A loop tyrosine, cradled by aromatic side chains of the binder, was the most distinctive residue of the site on this N-acetyltransferase from Campylobacterales. The binder was a 119-residue nanobody, and each variant was ranked against the running best. All structures and effects on binding were computed, not measured.

Target sequence: MILKAQKYHLEALYQIEQECFGDDIYMLSKNNIAYHIKKGNILIYLSNQKIAGYILTINYKHSIRIYSLAIRQEFLKMGIATKLCQKVIQTSAKKVYLEVRKSNQIAIKLYEKLGFKIIKELPLYYQNEDGLKMLYS

Starting nanobody: QVQLVESGGGVVQPGRSLRLSCAASGFTVEDNDMGWYRQAPGKQRELVAYIFEFGLGTRYADSVKGRFTISRDNSKNTMYLQMNSLKPEDTAVYYCARSDSAHSYPEYWGQGTQVTVSS

Backbone model:
């Protein structure tokens, strides 16, 4: 169900990136994704032999940052993002940080249910919208 | 403590060049996504150029492609923006910034440096 990404998942992960962030100038390239696969930084959610989404984390000495989280549109509203976040916090003894749009109340409530707390407001973090920094400890 | 300090701004004629520098302290520029942003009077701050961690690529706004180049010197912990063929519409305060996650606006900002392109 949730697995570490392998090299042979690269093309499928890039397709998810294009689907979710194709209009985003910050869209990750194949090289970016391949680098993080090699580092073991990407978990995937498999549903019926399809990759439904991924979570990319950066490990620091005392914390983990959620660098990217993407769910394919056909798999939205199935709790997959929550399950990927749960896997990260369950398999780590470290603090976990993430950022979220201030207007995304559904995501904020889900992260709070998982034990994340709002620790900082981030002015215009999403260009035209404030963000929130949240911490699981 | 994260600090970003821009320099190299000034007043120049159209068609000329400037190089902006962003000296970083409290983190390593190589290990982080970074970018140059600009804000013209009465306008929203916009991305100009972006460089991914570990040399994993660069991105440019359409308005500056082919004219501007983002780079970094890891030995000096400094990011640069080479701005060639400057136009009056490039007039803005330019900021360097560090992003902590993909697909998001930077959390850490410099104080900005003014670039004015006028004849």
């Amino acid at each position: 169900m949730i697995l570490k990404a392998q090299k042979y998942h690269l093309e499928a992960l890039y397709q998810i990136e294009q689907e979710c962030f194709g209009d985003d100038i910050y869209m990750l390239s194949k090289n970016n994704i391949a680098y993080h696969i090699k580092k073991g930084n990407i978990l995937i959610y498999l549903s019926n032999q399809k990759i439904a989404g991924y979570i990319l984390t950066i490990n620091y000495k005392h914390s983990i940052r959620i660098y990217s989280l993407a769910i394919r549109q056909e798999f939205l509203k199935m709790g997959i993002a929550t399950k990927l976040c749960q896997k990260v916090i369950q398999t780590s003894a470290k603090k976990v940080y993430l950022e979220v749009r201030k207007s995304n109340q559904i995501a904020i409530k889900l992260y709070e249910k998982l034990g994340f707390k709002i620790i900082k407001e981030l002015p215009l973090y999403y260009q035209n919208e404030d963000g929130l920094k949240m911490l699981y400890s | 403590q994260v600090q970003l300090v821009e320099s190299g701004g000034g007043v120049v004629q159209p068609g000329r060049s400037l190089r902006l520098s962003c000296a970083a302290s409290g983190f390593t520029v190589e290990d982080n996504d970074m970018g140059w942003y600009r804000q013209a009077p009465g306008k929203q701050r916009e991305l100009v150029a972006y460089i991914f961690e570990f040399g994993l690529g660069t991105r440019y706004a359409d308005s500056v492609k082919g004219r501007f180049t983002i780079s970094r010197d890891n030995s000096k912990n400094t990011m640069y923006l080479q701005m060639n063929s400057l136009k009056p519409e490039d007039t803005a305060v330019y900021y360097c910034a560090r992003s902590d996650s993909a697909h998001s606006y930077p959390e850490y900002w410099g104080q900005g440096t003014q670039v004015t392109v006028s004849s």

Numbering ran sequentially along each chain, with no antibody scheme. That tyrosine, target Y26, met the nanobody's framework and CDR2, while CDR3 reached target Y67 on a strand and Y125 in another loop.

## Round 1: L56Y

L56Y was predicted to be severely damaging. The CDR2 leucine had rested against target helix residues N32 and Y35, whereas the variant could not be placed reliably. A rigid aromatic ring may have been too large there.

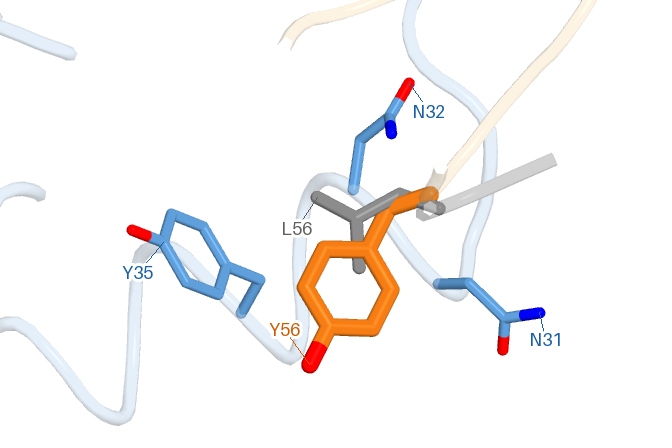
L56Y beside target N31, N32 and Y35, with the old side chain gray, the new one orange and target residues blue. Each close-up shows one of several predicted models, with close polar atoms joined by dashes; the discussion ignores those that don't recur across predictions.

## Round 2: P106L

P106L, in CDR3, was expected to hurt. Proline had only grazed target Y125; leucine packed against it and added a backbone hydrogen bond, and binder A102 reached target L28. However, binder S104 lost its hydrogen bond and packing with Y125, which perhaps outweighed those gains.

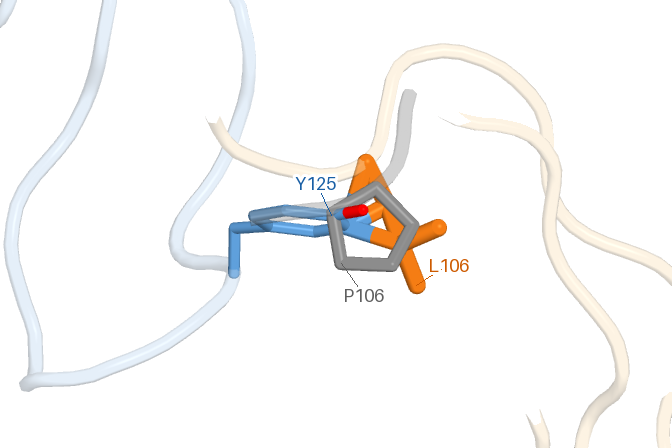
P106L beside target Y125.

## Round 3: Y50D

The Y50D variant was expected to be a far weaker binder. The CDR2 tyrosine had lain against target Y26, and no dependable complex emerged without it. Aspartate probably offered too little surface and placed a charge beside the target's ring.

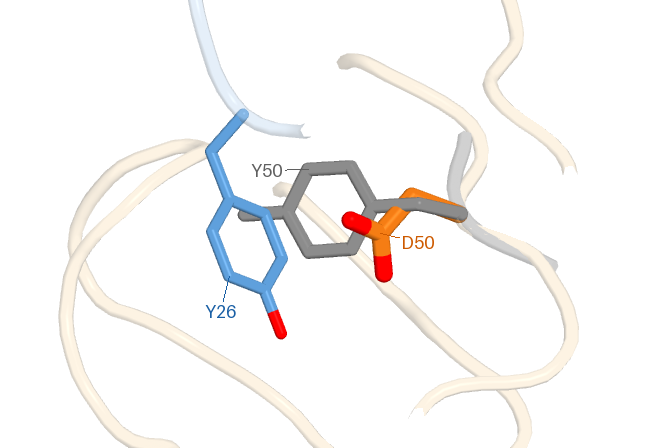
Y50D laid onto the earlier design's pose, with target Y26.

## Round 4: Y105W

Y105W was predicted to be highly damaging. This CDR3 tyrosine had packed against target L124 and Y125 and shared a backbone hydrogen bond with the latter. With tryptophan the binding mode was uncertain, leaving no contacts to explain the loss.

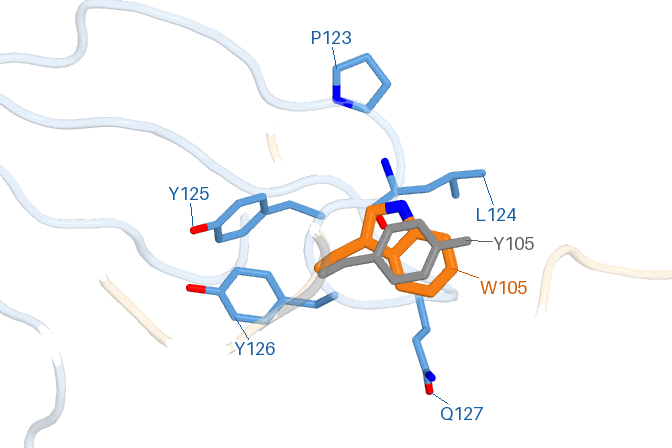
Y105W laid onto the earlier design's pose, with target P123 through Q127.

## Round 5: Y50W

Y50W was expected to hurt badly. The tyrosine's packing against target Y26 gave way to an unresolved interface. Since aspartate had also fared poorly, the position seemed to need tyrosine's particular size and shape, beyond aromatic character alone.

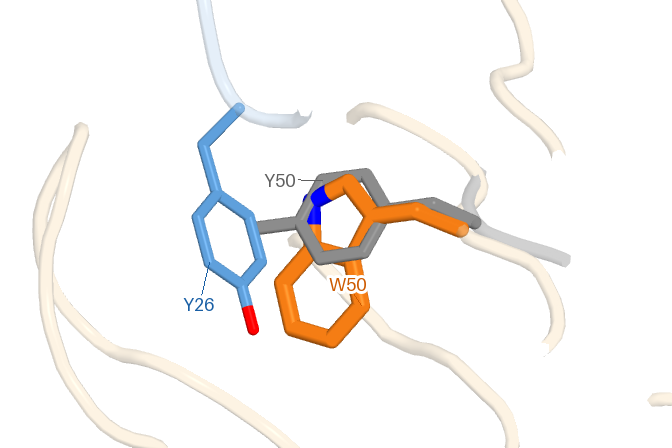
Y50W beside target Y26.

## Round 6: S101P

With S101P, the nanobody was expected to be a much weaker binder. The CDR3 serine had hydrogen-bonded to target E99 and Y125, and the variant found no convincing placement. Proline removed the hydroxyl and may also have strained the loop.

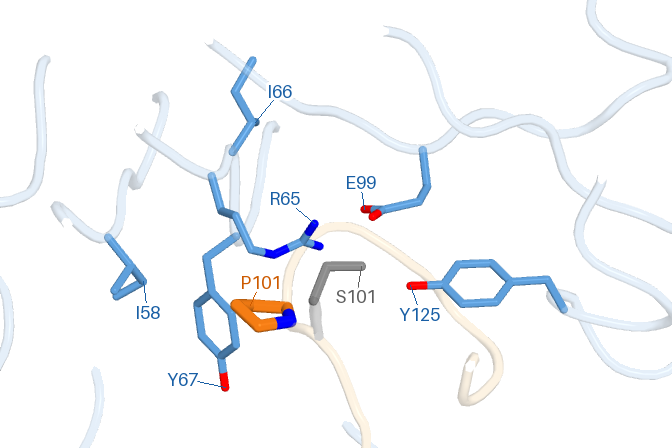
S101P laid onto the earlier design's pose, with target residues including Y67, E99 and Y125.

## Round 7: H103K

H103K was predicted to be very damaging. In CDR3, the histidine had hydrogen-bonded to target E17 and D24 while nestling against F21, D24 and M27. Lysine gave no trustworthy pose despite its complementary charge, suggesting that the pocket favored a compact ring with directional hydrogen bonds.

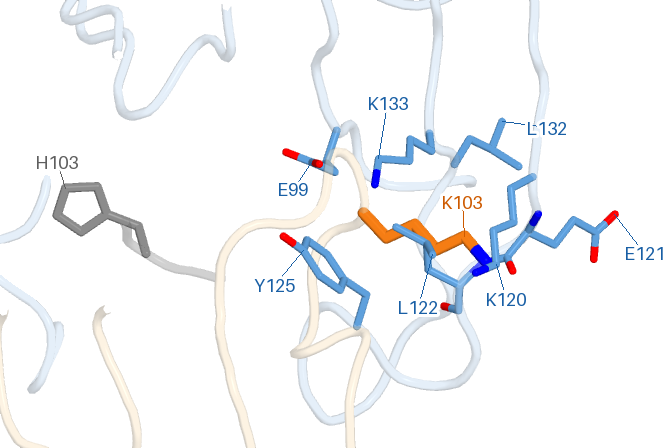
H103K laid onto the earlier design's pose, with target residues including E99, K120, Y125 and K133.

## Round 8: N32Y

The binder mutation N32Y was predicted to be strongly advantageous, and this variant became the running best. The CDR1 asparagine had made no consistent target contact, whereas tyrosine packed against target R65. Binder E107 also gained packing with target K120. An aromatic face suits arginine's flat guanidinium group, which plausibly explained the gain.

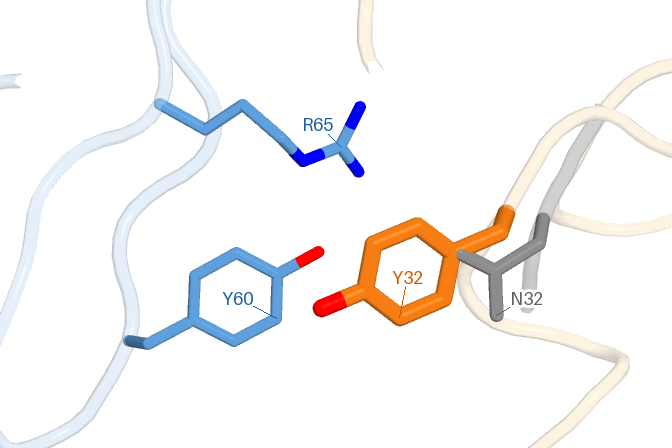
Binder N32Y beside target Y60 and R65.

## Round 9: D31M

Added to N32Y, D31M was expected to hurt greatly. The CDR1 aspartate had hydrogen-bonded to target R65 through its backbone, and the methionine variant had no well-defined position. A backbone contact alone did not explain why the side chain mattered.

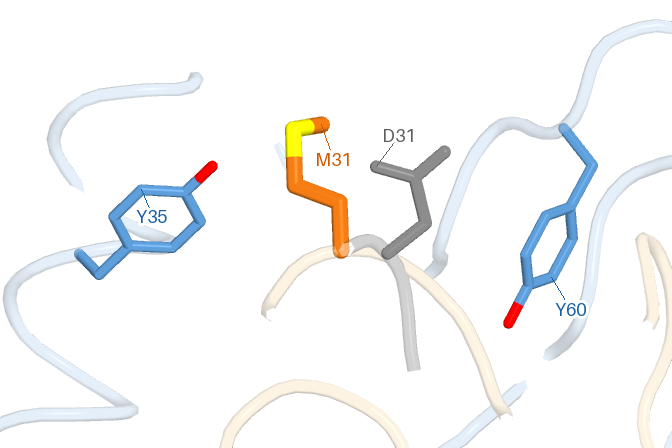
D31M with target Y35 and Y60.

## Round 10: E107I

E107I was predicted to be tolerated, ranking about level, and was not kept. The CDR3 glutamate had formed salt bridges with target K120 and K133 but sat near the like-charged target E99. Isoleucine retained contact with target L122 and added Y125, while binder D100 lost packing against target R65. Nonpolar contact and reduced repulsion may have offset the missing salt bridges.

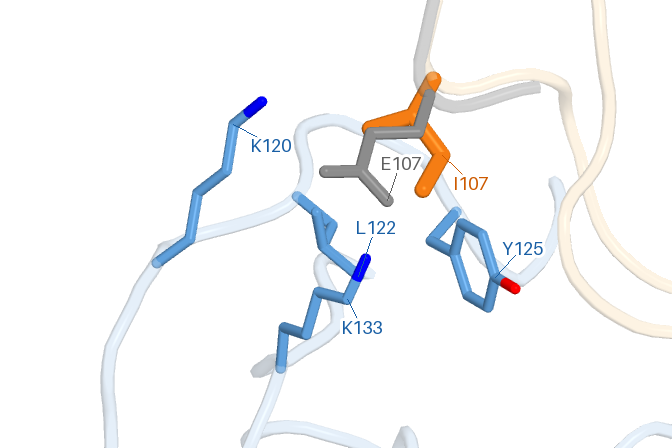
E107I among target K120, L122, Y125 and K133.

## Round 11: S101G

The S101G variant was expected to be a far weaker binder. Serine had packed against target Y67 and hydrogen-bonded to E99 and Y125; glycine merely brushed Y67. Both rigid proline and flexible glycine had now ranked poorly, pointing to the lost hydroxyl as a shared cause.

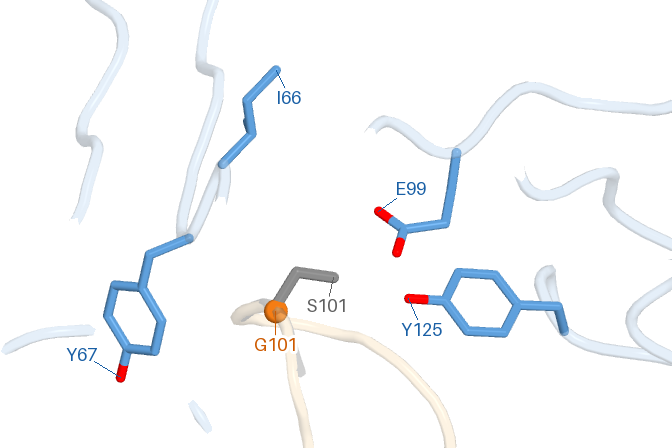
S101G among target I66, Y67, E99 and Y125.

## Round 12: Y105W

On the N32Y background, Y105W was predicted to be tolerated, with no clear change, and was not retained. Tryptophan preserved the contacts with target L124 and Y125 and added Q127, while binder E107 lost packing against target K120. The contrast with round 4 suggested that binder Y32 steadied the complex enough to accommodate the larger ring.

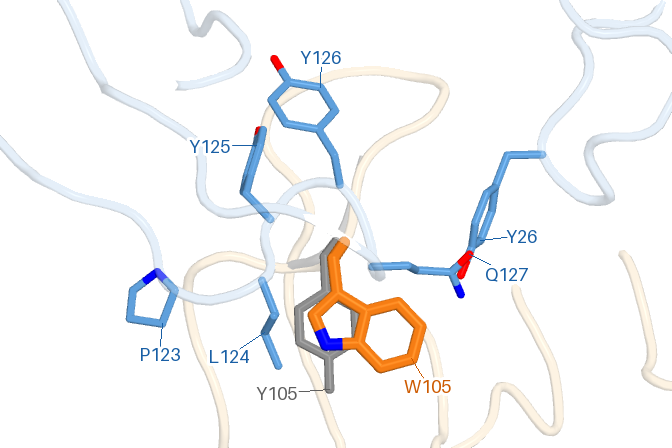
Y105W beside target Y26 and P123 through Q127.

## Round 13: R59H

R59H, in CDR2, was predicted to be damaging. Histidine still touched target I25 but lacked arginine's hydrogen bonds to the backbone of target I25 and M27, probably because it was too short. Packing between binder E107 and target K120 also disappeared.

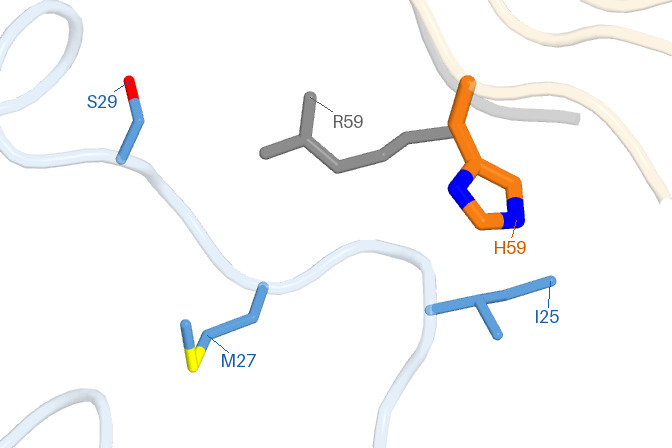
R59H beside target I25, M27 and S29.

## Round 14: P106G

P106G was expected to help, and it joined N32Y in the running best. Neither proline nor glycine made much target contact. With glycine, however, target Y125 gained hydrogen bonds from binder S99 and the backbones of D100 and S101, although binder Y105 and E107 lost packing against target L124 and K120, respectively. Glycine's flexibility, which leucine lacked, may have let CDR3 settle around Y125.

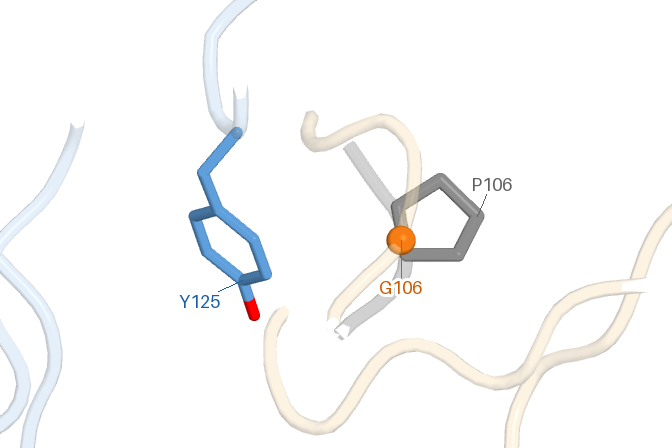
P106G beside target Y125.

## Round 15: S99E

S99E was predicted to be severely damaging. The CDR3 serine had hydrogen-bonded to target Y125, and no reliable arrangement was found with glutamate. The longer, acidic side chain may have crowded the loop or been repelled by target E99.

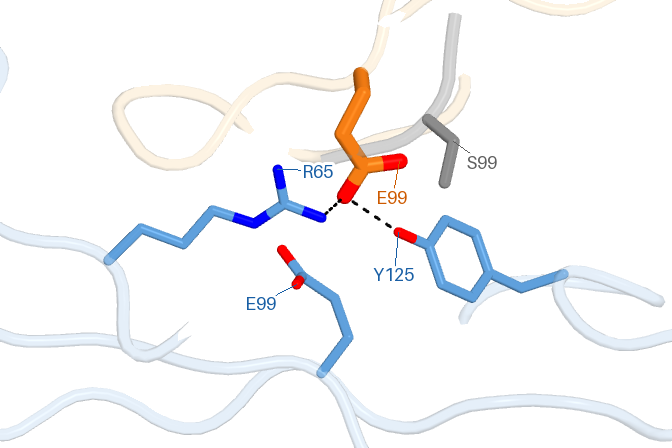
Binder S99E with target R65, E99 and Y125.

## Round 16: Y105P

Y105P was expected to give a weaker binder. Tyrosine's packing against target Y26 and Q127 was exchanged for proline's against L124 and Y126. The backbone hydrogen bond to target Y125 vanished, consistent with proline's lack of an amide hydrogen, as did the Y125 bonds gained in round 14. New contacts from binder R45, L47 and S104 to target Y125, Y126 and E99, respectively, apparently did not compensate.

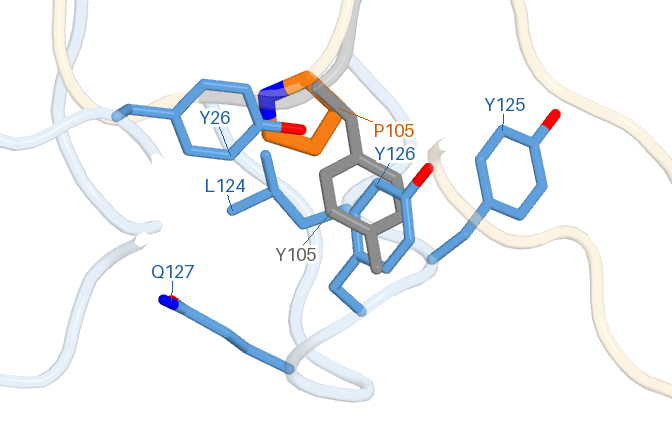
Y105P beside target Y26 and L124 through Q127.

## Round 17: E53L

E53L was predicted to be advantageous and was carried forward. The CDR2 glutamate had formed a salt bridge with target R65 and packed against Y67. Leucine gave up the bridge, kept Y67 and added target I58. Binder D31 also gained packing and a backbone hydrogen bond with target Y60, and binder L56 reached target H36. The surface formed by I58 and Y67 seemed better matched by a nonpolar side chain.

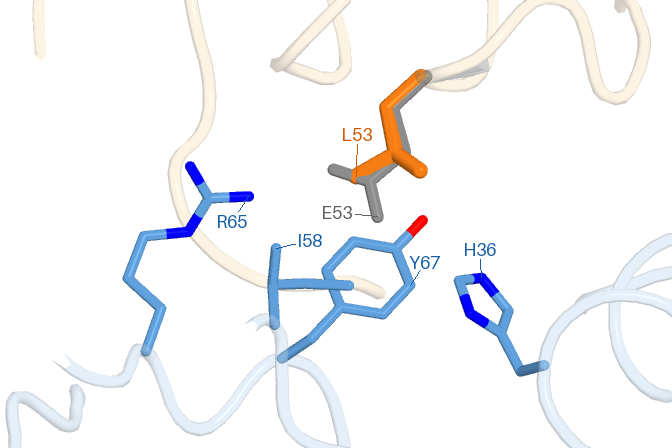
E53L among target H36, I58, R65 and Y67.

## What the predictions favored

The best design overall, N32Y/E53L/P106G, had a confidently modelled interface and was expected to be a far stronger binder than the start.

Final nanobody: QVQLVESGGGVVQPGRSLRLSCAASGFTVEDYDMGWYRQAPGKQRELVAYIFLFGLGTRYADSVKGRFTISRDNSKNTMYLQMNSLKPEDTAVYYCARSDSAHSYGEYWGQGTQVTVSS

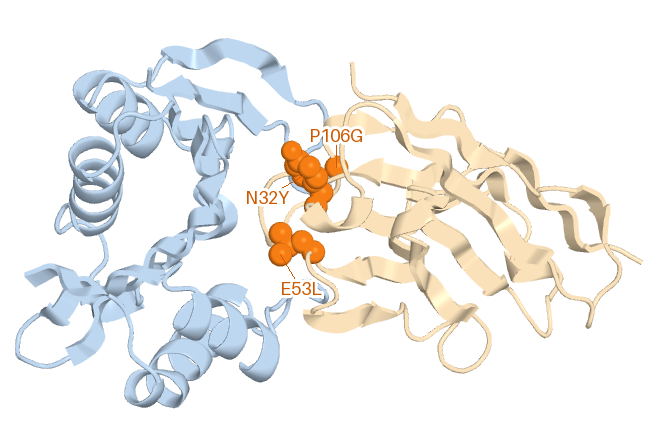
The final complex, with the target pale blue, the binder pale orange and the N32Y/E53L/P106G side chains as orange spheres.

The predictions favored closely fitted packing from CDR1 and CDR2: tyrosine at binder position 32 against target R65, tyrosine at 50 against target Y26, leucine at 53 against target I58 and Y67, and leucine at 56 along the target helix. They also favored keeping binder D31, and the long reach of binder R59 to the target backbone.

In CDR3, the preference was for small serines at 99 and 101 bonded to target Y125, histidine at 103 beside target E17 and F21, an aromatic residue with a free backbone amide at 105, and glycine at 106. Position 107 accepted either glutamate or isoleucine, so its salt bridges appeared replaceable. The predictions argued against bulkier side chains at 50 and 56, acidic ones at 50 and 99, lysine at 103, proline at 101 or 105, and changes that stripped hydrogen bonds from target Y125.